Researcher: The target is an MD-2-related lipid-recognition domain-containing protein from Opisthorchiidae: MQTIILLIGVCCCSQVRGQPKWKDCSDRTGVVTTFTIKECPREPCVLAAGHKITGRIEFVSTRSHKDVVIWMSIPIVFGLRKWIKLPYPYSDGCRYATPHCPIQRGLKYTVEVQAIVPKVKYNGSAQLSLYDSKNYKIVCVDLRLIIQ

The starting design is a 94-residue minibinder: SRVEEMKAFIKFVKENYKLLMKMAKTEEQRKVVRAAYEQMMRELNIVLQYLEDVEAGVEEAQMFTDEELDAGIAAGQSSNIQTLLQLEQWLLNN

A model of the two together, with the target as the first chain:
């Protein structure tokens, strides 16, 4: 007696979808529509120290911005975060934006993010954030990552 | 300044540590109080260094708004005060 329960059970299991889980942390400055990391096809996001990674963030901003600076951050204590700007030229998001900067409110943009994974061990929450050069937030994604 | 206020709070924690060590009656109690103190000082020194970087104009430290910095400082102060009170109650009850 074969049943359909097995198929339903598979659909109800929280299987990995082949993309890292991420949360939008933009807090009303924009909406992240898609986020992917080429080297992290599934959760948890395990990255090799010293290796190059390529991310892609699609978003709509609620405000206009002249430029895009790419930041990473991790929690430390008491709700404070350590902020790490990507090294130049990877910090300049306009070099990797489609369509070109400036960022116009309400339009969809894609920014490619390239980074070299730092030579540290890490296991925890991290945020990838796009700011302008005047330190106004554009968008933010929160994900768990592991650096080995 | 935030740096001077944090330095004053660190001094307050050190003074309370000395009082708690006088209340402790056993080496086991002293070990617990010392371990908690060392953890509080590690956390507060992280915050102090961050505030010093803000004053020095370090770019990465400028990512916070004043509201976020004040909230982080207040959270750290509240957490440490709660720990000091819990240690005091524990010493009084044992």
């Amino acid at each position: 007696m074969q049943t359909i329960i097995l198929l339903i059970g598979v659909c109800c299991c929280s299987q990995v979808r082949g993309q890292p889980k991420w949360k939008d942390c933009s807090d009303r400055t924009g909406v992240v529509t898609t986020f992917t990391i080429k080297e992290c096809p599934r959760e948890p996001c395990v990255l090799a120290a010293g290796h190059k990674i390529t991310g892609r963030i699609e978003f709509v901003s609620t405000r206009s911005h002249k430029d895009v600076v790419i930041w990473m951050s991790i929690p430390i204590v008491f709700g404070l975060r350590k902020w790490i700007k990507l090294p130049y030229p990877y910090s300049d998001g306009c070099r990797y934006a489609t369509p070109h900067c400036p960022i116009q409110r309400g339009l969809k943009y894609t920014v490619e993010v390239q980074a070299i994974v730092p030579k540290v061990k890490y296991n925890g929450s991290a945020q990838l954030s796009l700011y302008d050069s005047k330190n106004y937030k554009i968008v933010c994604v929160d994900l768990r990552l592991i650096i080995q | 300044s935030r740096v001077e206020e944090m330095k004053a709070f660190i001094k307050f924690v050190k003074e309370n540590y000395k009082l708690l060590m006088k209340m402790a009656k056993t080496e086991e109690q002293r070990k617990v109080v010392r371990a908690a103190y060392e953890q509080m000082m590690r956390e507060l020194n992280i915050v102090l260094q961050y505030l010093e970087d803000v004053e020095a104009g370090v770019e990465e430290a400028q990512m916070f708004t004043d509201e976020e910095l004040d909230a982080g400082i207040a959270a750290g102060q509240s957490s440490n005060i709660q720990t000091l009170l819990q240690l005091e109650q524990w010493l009084l009850n044992n």

Where do they meet?

Modeller: Everything I describe, structures and outcomes alike, is computed rather than measured, and real binding may differ. The site lies mostly on target strands. On binder helix 2, E43 rests against target V77 and the loop residue F78, and V47 against F78 and L80. On helix 3, binder E59, E60 and M63 gather around target W71. E59 also forms a salt bridge with target K85, E60 reaches W83, and M63 reaches W83 and Y131. Binder F64, in a loop, lies against target L80, R81 and W83.

Researcher: What does E60M do?

Modeller: It is predicted to weaken binding greatly. The glutamate lies against target W71 and W83, whereas with methionine the binder has no reliable placement. Methionine usually suits aromatic rings, so the contacts leave this unexplained.

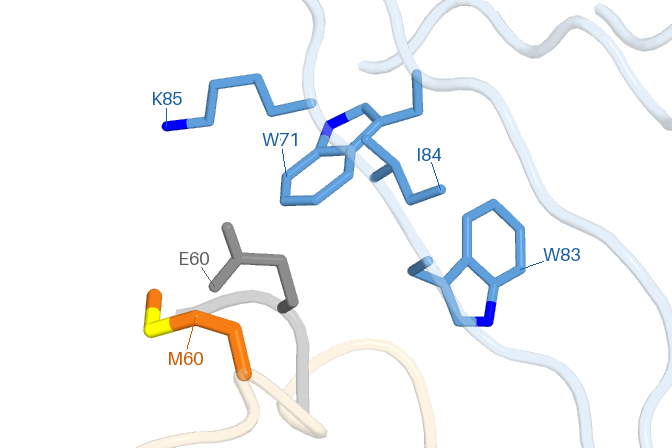
E60M near target W71, W83, I84 and K85, with the old side chain gray, the new one orange and target residues blue. Dashes in these pictures mark polar contacts in a single prediction; the text counts only contacts that most of the models share.

Researcher: And A75P, in helix 4?

Modeller: That candidate ranks far worse. Alanine only grazes target F78, and with proline the pose becomes uncertain. Proline lacks a backbone amide hydrogen and may disrupt the helix.

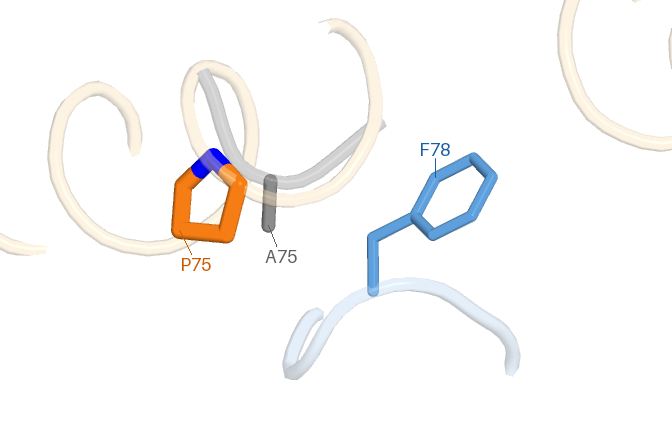
A75P laid onto the earlier pose, beside target F78.

Researcher: What about E60G?

Modeller: Predicted affinity decreases sharply, and no dependable pose emerges. Glycine leaves no side chain to cover target W71 and W83, and may also loosen helix 3.

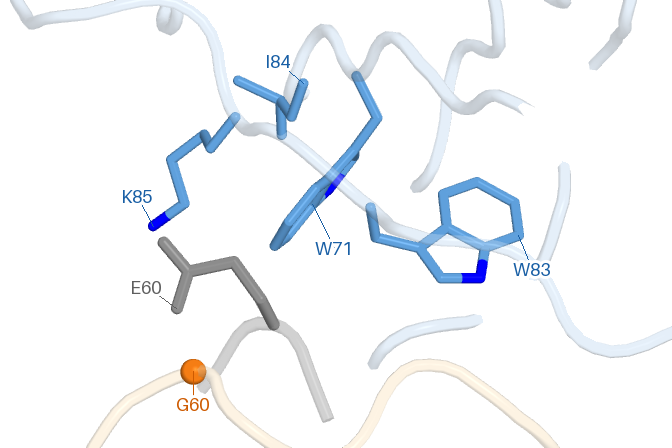
E60G laid onto the earlier pose, with target W71, W83, I84 and K85.

Researcher: How does A75I fare?

Modeller: It ranks far worse. Alanine's light touch on target F78 gives way to an unsettled complex. Isoleucine branches next to the backbone, which may fit this helical position poorly.

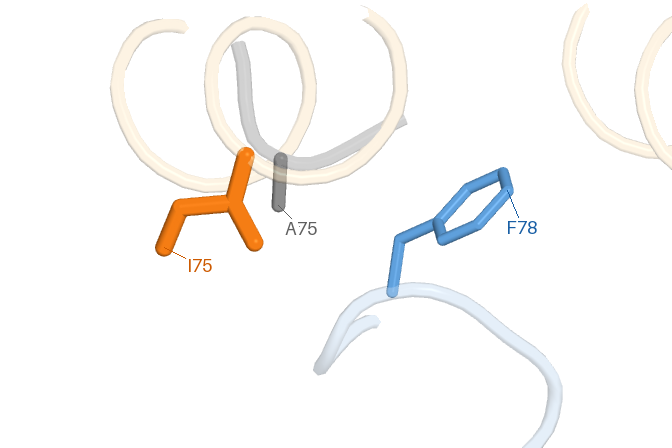
A75I superimposed on the earlier pose, beside target F78.

Researcher: And L69S, also in helix 4?

Modeller: It is predicted to weaken binding substantially. Leucine hardly meets target L80, yet the serine candidate cannot be placed reliably. Perhaps the leucine supports the binder's own fold.

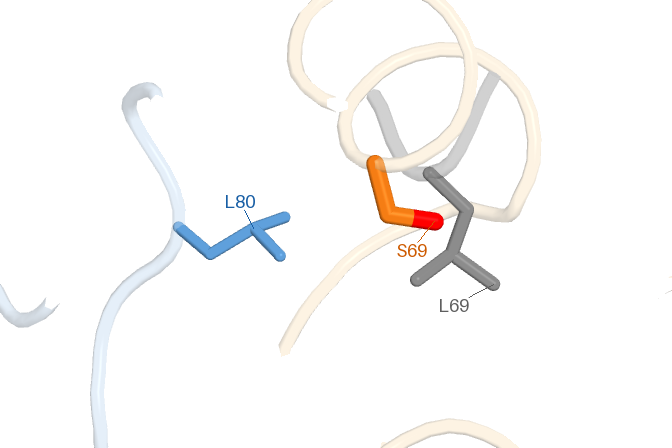
L69S laid onto the earlier pose, near target L80.

Researcher: What happens with E60D?

Modeller: Predicted affinity decreases greatly, so the starting design remains the running best. Aspartate keeps the charge, but no trustworthy pose against target W71 and W83 survives. Negative charge alone is apparently not enough.

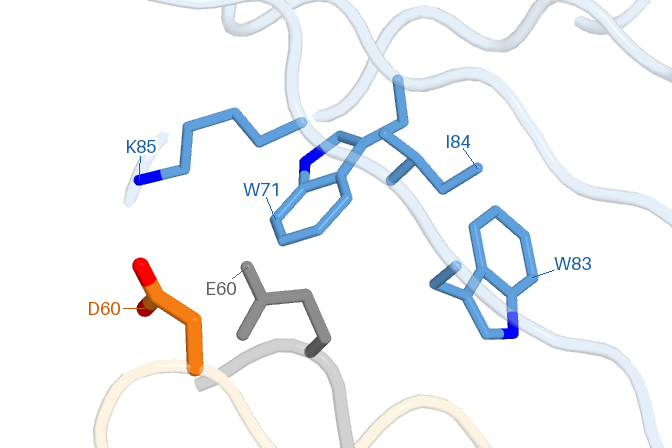
E60D superimposed on the earlier pose, with target W71, W83, I84 and K85.

Researcher: And E68D, in helix 4?

Modeller: This ranks better and becomes the running best. Either acid only brushes target L80, but binder Y50 now settles against that leucine. The benefit may therefore be indirect.

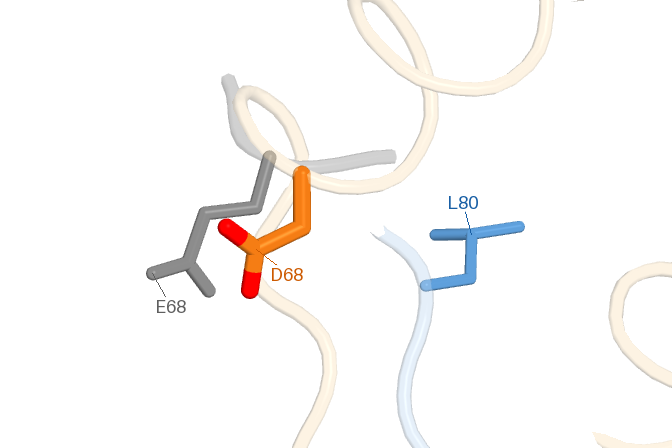
E68D near target L80.

Researcher: What does F64Y do on that background?

Modeller: It is predicted to weaken binding severely. Tyrosine keeps target L80 and hydrogen-bonds to the backbone of R81, but loses phenylalanine's packing against R81 and W83. Binder L44 gains contact with target F78. Accommodating the hydroxyl may pull the ring away from more valuable packing.

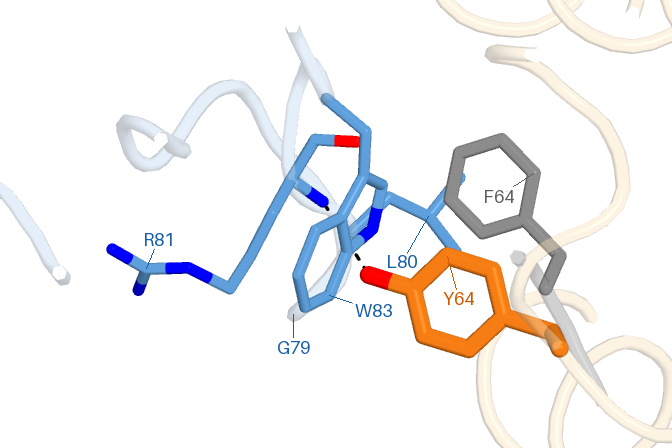
F64Y with target G79, L80, R81 and W83.

Researcher: How about N80S, in helix 4?

Modeller: Predicted affinity increases, and the edit is kept alongside E68D. Asparagine skims target F78, while serine has no lasting target contact, so the contacts do not explain the gain.

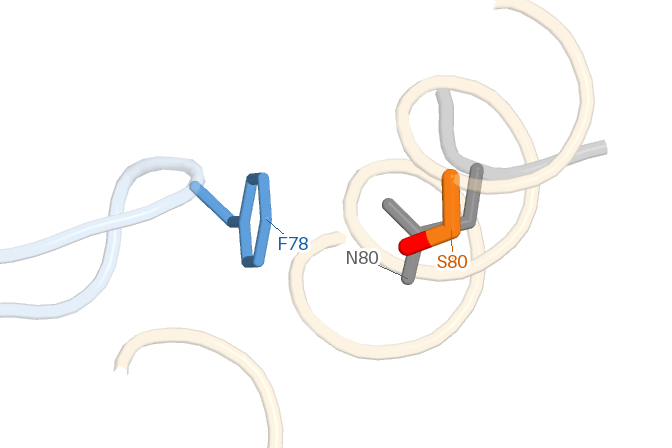
N80S near target F78.

Researcher: And Y50I, in helix 2?

Modeller: It is predicted to strengthen binding and joins the running best. Both side chains lean on target L80, though binder I46 loses its contact with target I76. A compact aliphatic group may fit that leucine better than a large ring with a polar tip.

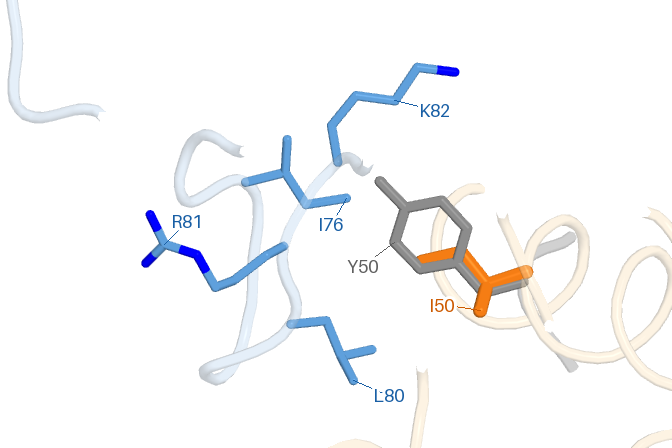
Y50I with target I76, L80, R81 and K82.

Researcher: What about Q62Y, in helix 3?

Modeller: The candidate ranks worse. Glutamine and tyrosine both make only glancing contact with target N135, so the ring adds no evident packing, and the cause of the loss is unclear.

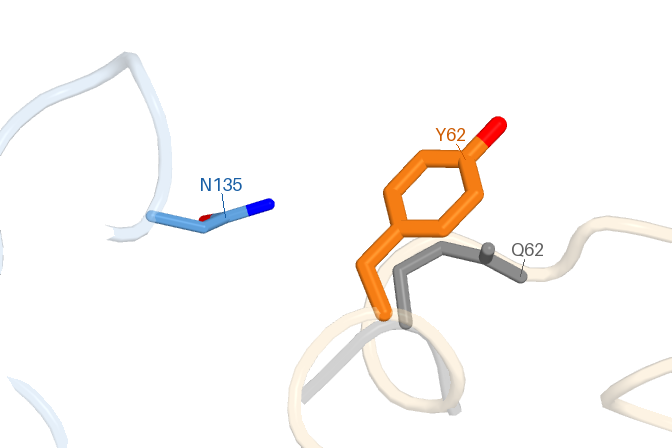
Q62Y beside target N135.

Researcher: How does E60W compare?

Modeller: It ranks about the same, so glutamate stays. Tryptophan retains target W71 and W83 and adds K82. Its broad ring may replace glutamate's packing. Methionine, glycine and aspartate belong to candidates built on the starting design, so the intervening edits could also explain this tolerance.

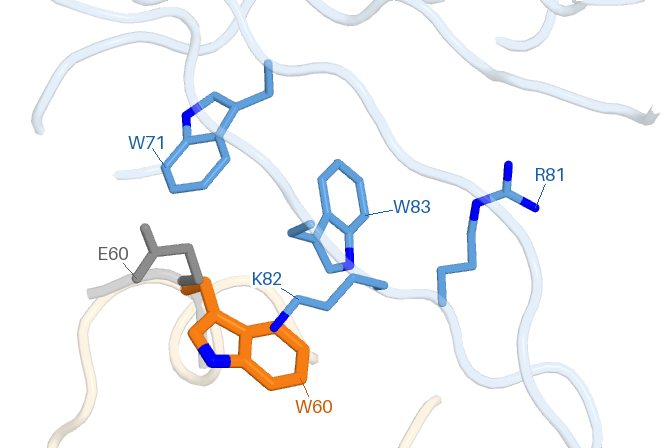
E60W with target W71, R81, K82 and W83.

Researcher: And G76A, in helix 4?

Modeller: Predicted affinity is essentially unchanged, and glycine stays. Alanine turns a faint touch on target F78 into packing, while binder E43 loses target V77. These changes may cancel.

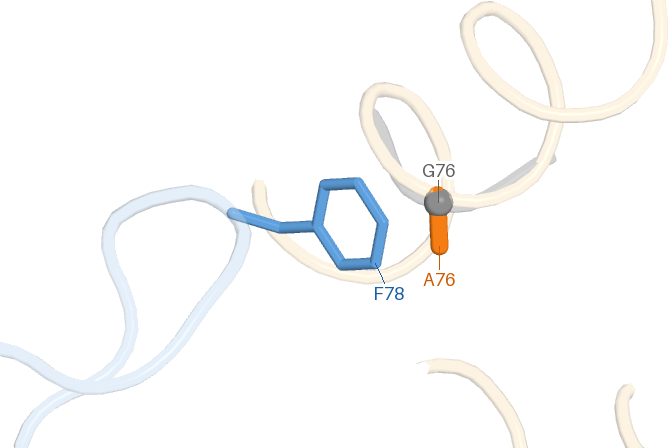
G76A beside target F78.

Researcher: What does E43D do?

Modeller: It ranks level with the running best and is not kept. The shorter acid still reaches target V77 and F78, suggesting that glutamate's extra length is dispensable here.

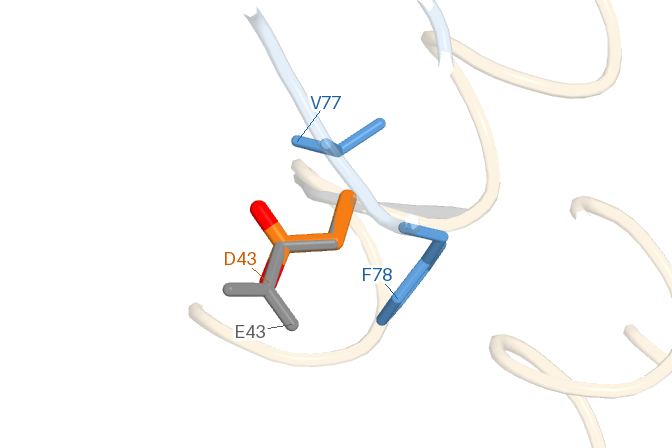
E43D with target V77 and F78.

Researcher: How about A75M?

Modeller: Predicted binding hardly changes, so alanine remains. In the running best it already rests against target F78, as does methionine. Unbranched methionine suits helices better than proline or isoleucine, which may explain the contrast, although the background also differs.

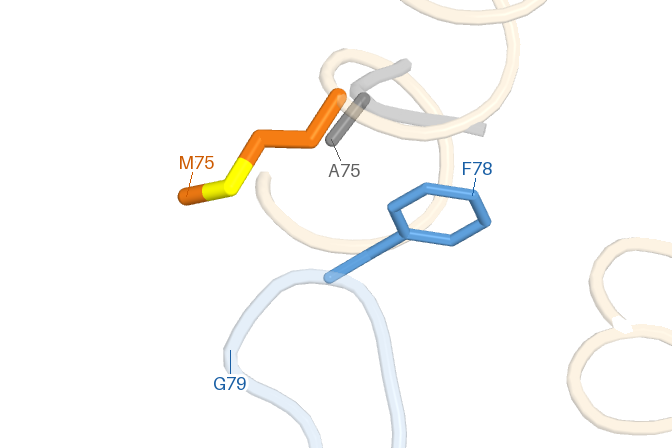
A75M with target F78 and G79.

Researcher: And M63Y?

Modeller: Predicted affinity decreases. Tyrosine keeps methionine's contacts with target W71, W83 and Y131, adds N135, and hydrogen-bonds to W71 and N135. Binder Q62 also gains a hydrogen bond to N135. However, binder E60 loses W71 and W83, so the rigid ring may displace its neighbour at a cost the new bonds cannot repay.

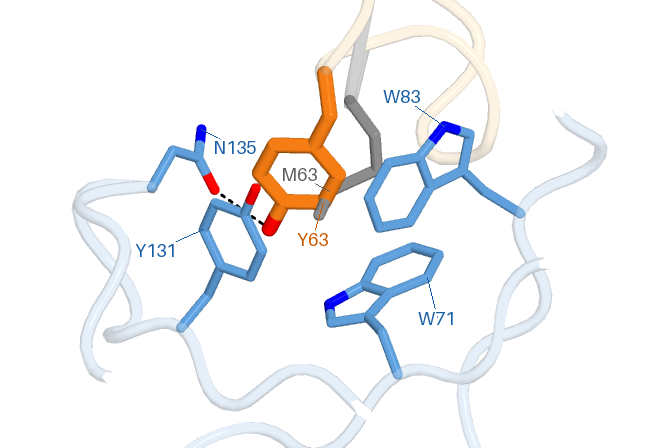
M63Y among target W71, W83, Y131 and N135.

Researcher: What happens with E59N?

Modeller: It is predicted to weaken binding. Neutral, shorter asparagine gives up the salt bridge and packing with target K85 and scarcely reaches W71. A new hydrogen bond from binder Q62 to target N135 seems insufficient compensation.

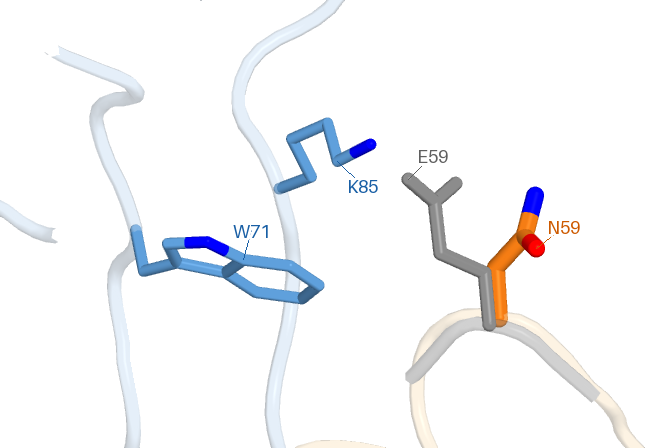
E59N with target W71 and K85.

Researcher: Which design is best overall?

Modeller: E68D/N80S/Y50I, which ranks far better than the start and has a confidently predicted interface: SRVEEMKAFIKFVKENYKLLMKMAKTEEQRKVVRAAYEQMMRELNIVLQILEDVEAGVEEAQMFTDEDLDAGIAAGQSSSIQTLLQLEQWLLNN

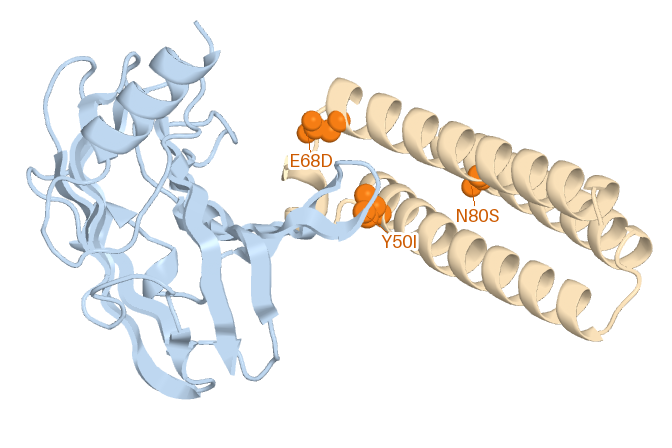
The final complex, with the target pale blue, the binder pale orange and the side chains changed by E68D/N80S/Y50I as orange spheres.

Researcher: What does this target want from a binder?

Modeller: The predictions favor close packing over two patches. Target V77, F78 and L80 are covered by binder E43, I46, V47 and I50 from helix 2, with A75 and S79 from helix 4 against F78. Isoleucine is preferred to tyrosine at binder position 50, either acid serves at 43, and alanine or methionine at 75.

The aromatic patch of target W71, W83 and Y131 takes flexible methionine at binder position 63 and glutamate at 60, where tryptophan is tolerated in the improved design. Binder F64 spans target L80 and W83, and binder E59 supplies the charge and reach for target K85. At the margins, the predictions prefer the shorter D68 and S80 in the binder.

They disfavor tyrosine at binder positions 62, 63 and 64, even where it adds hydrogen bonds, and asparagine at 59. At least on the starting design, they also argue against proline or isoleucine at 75, serine at 69, and methionine, glycine or aspartate at 60.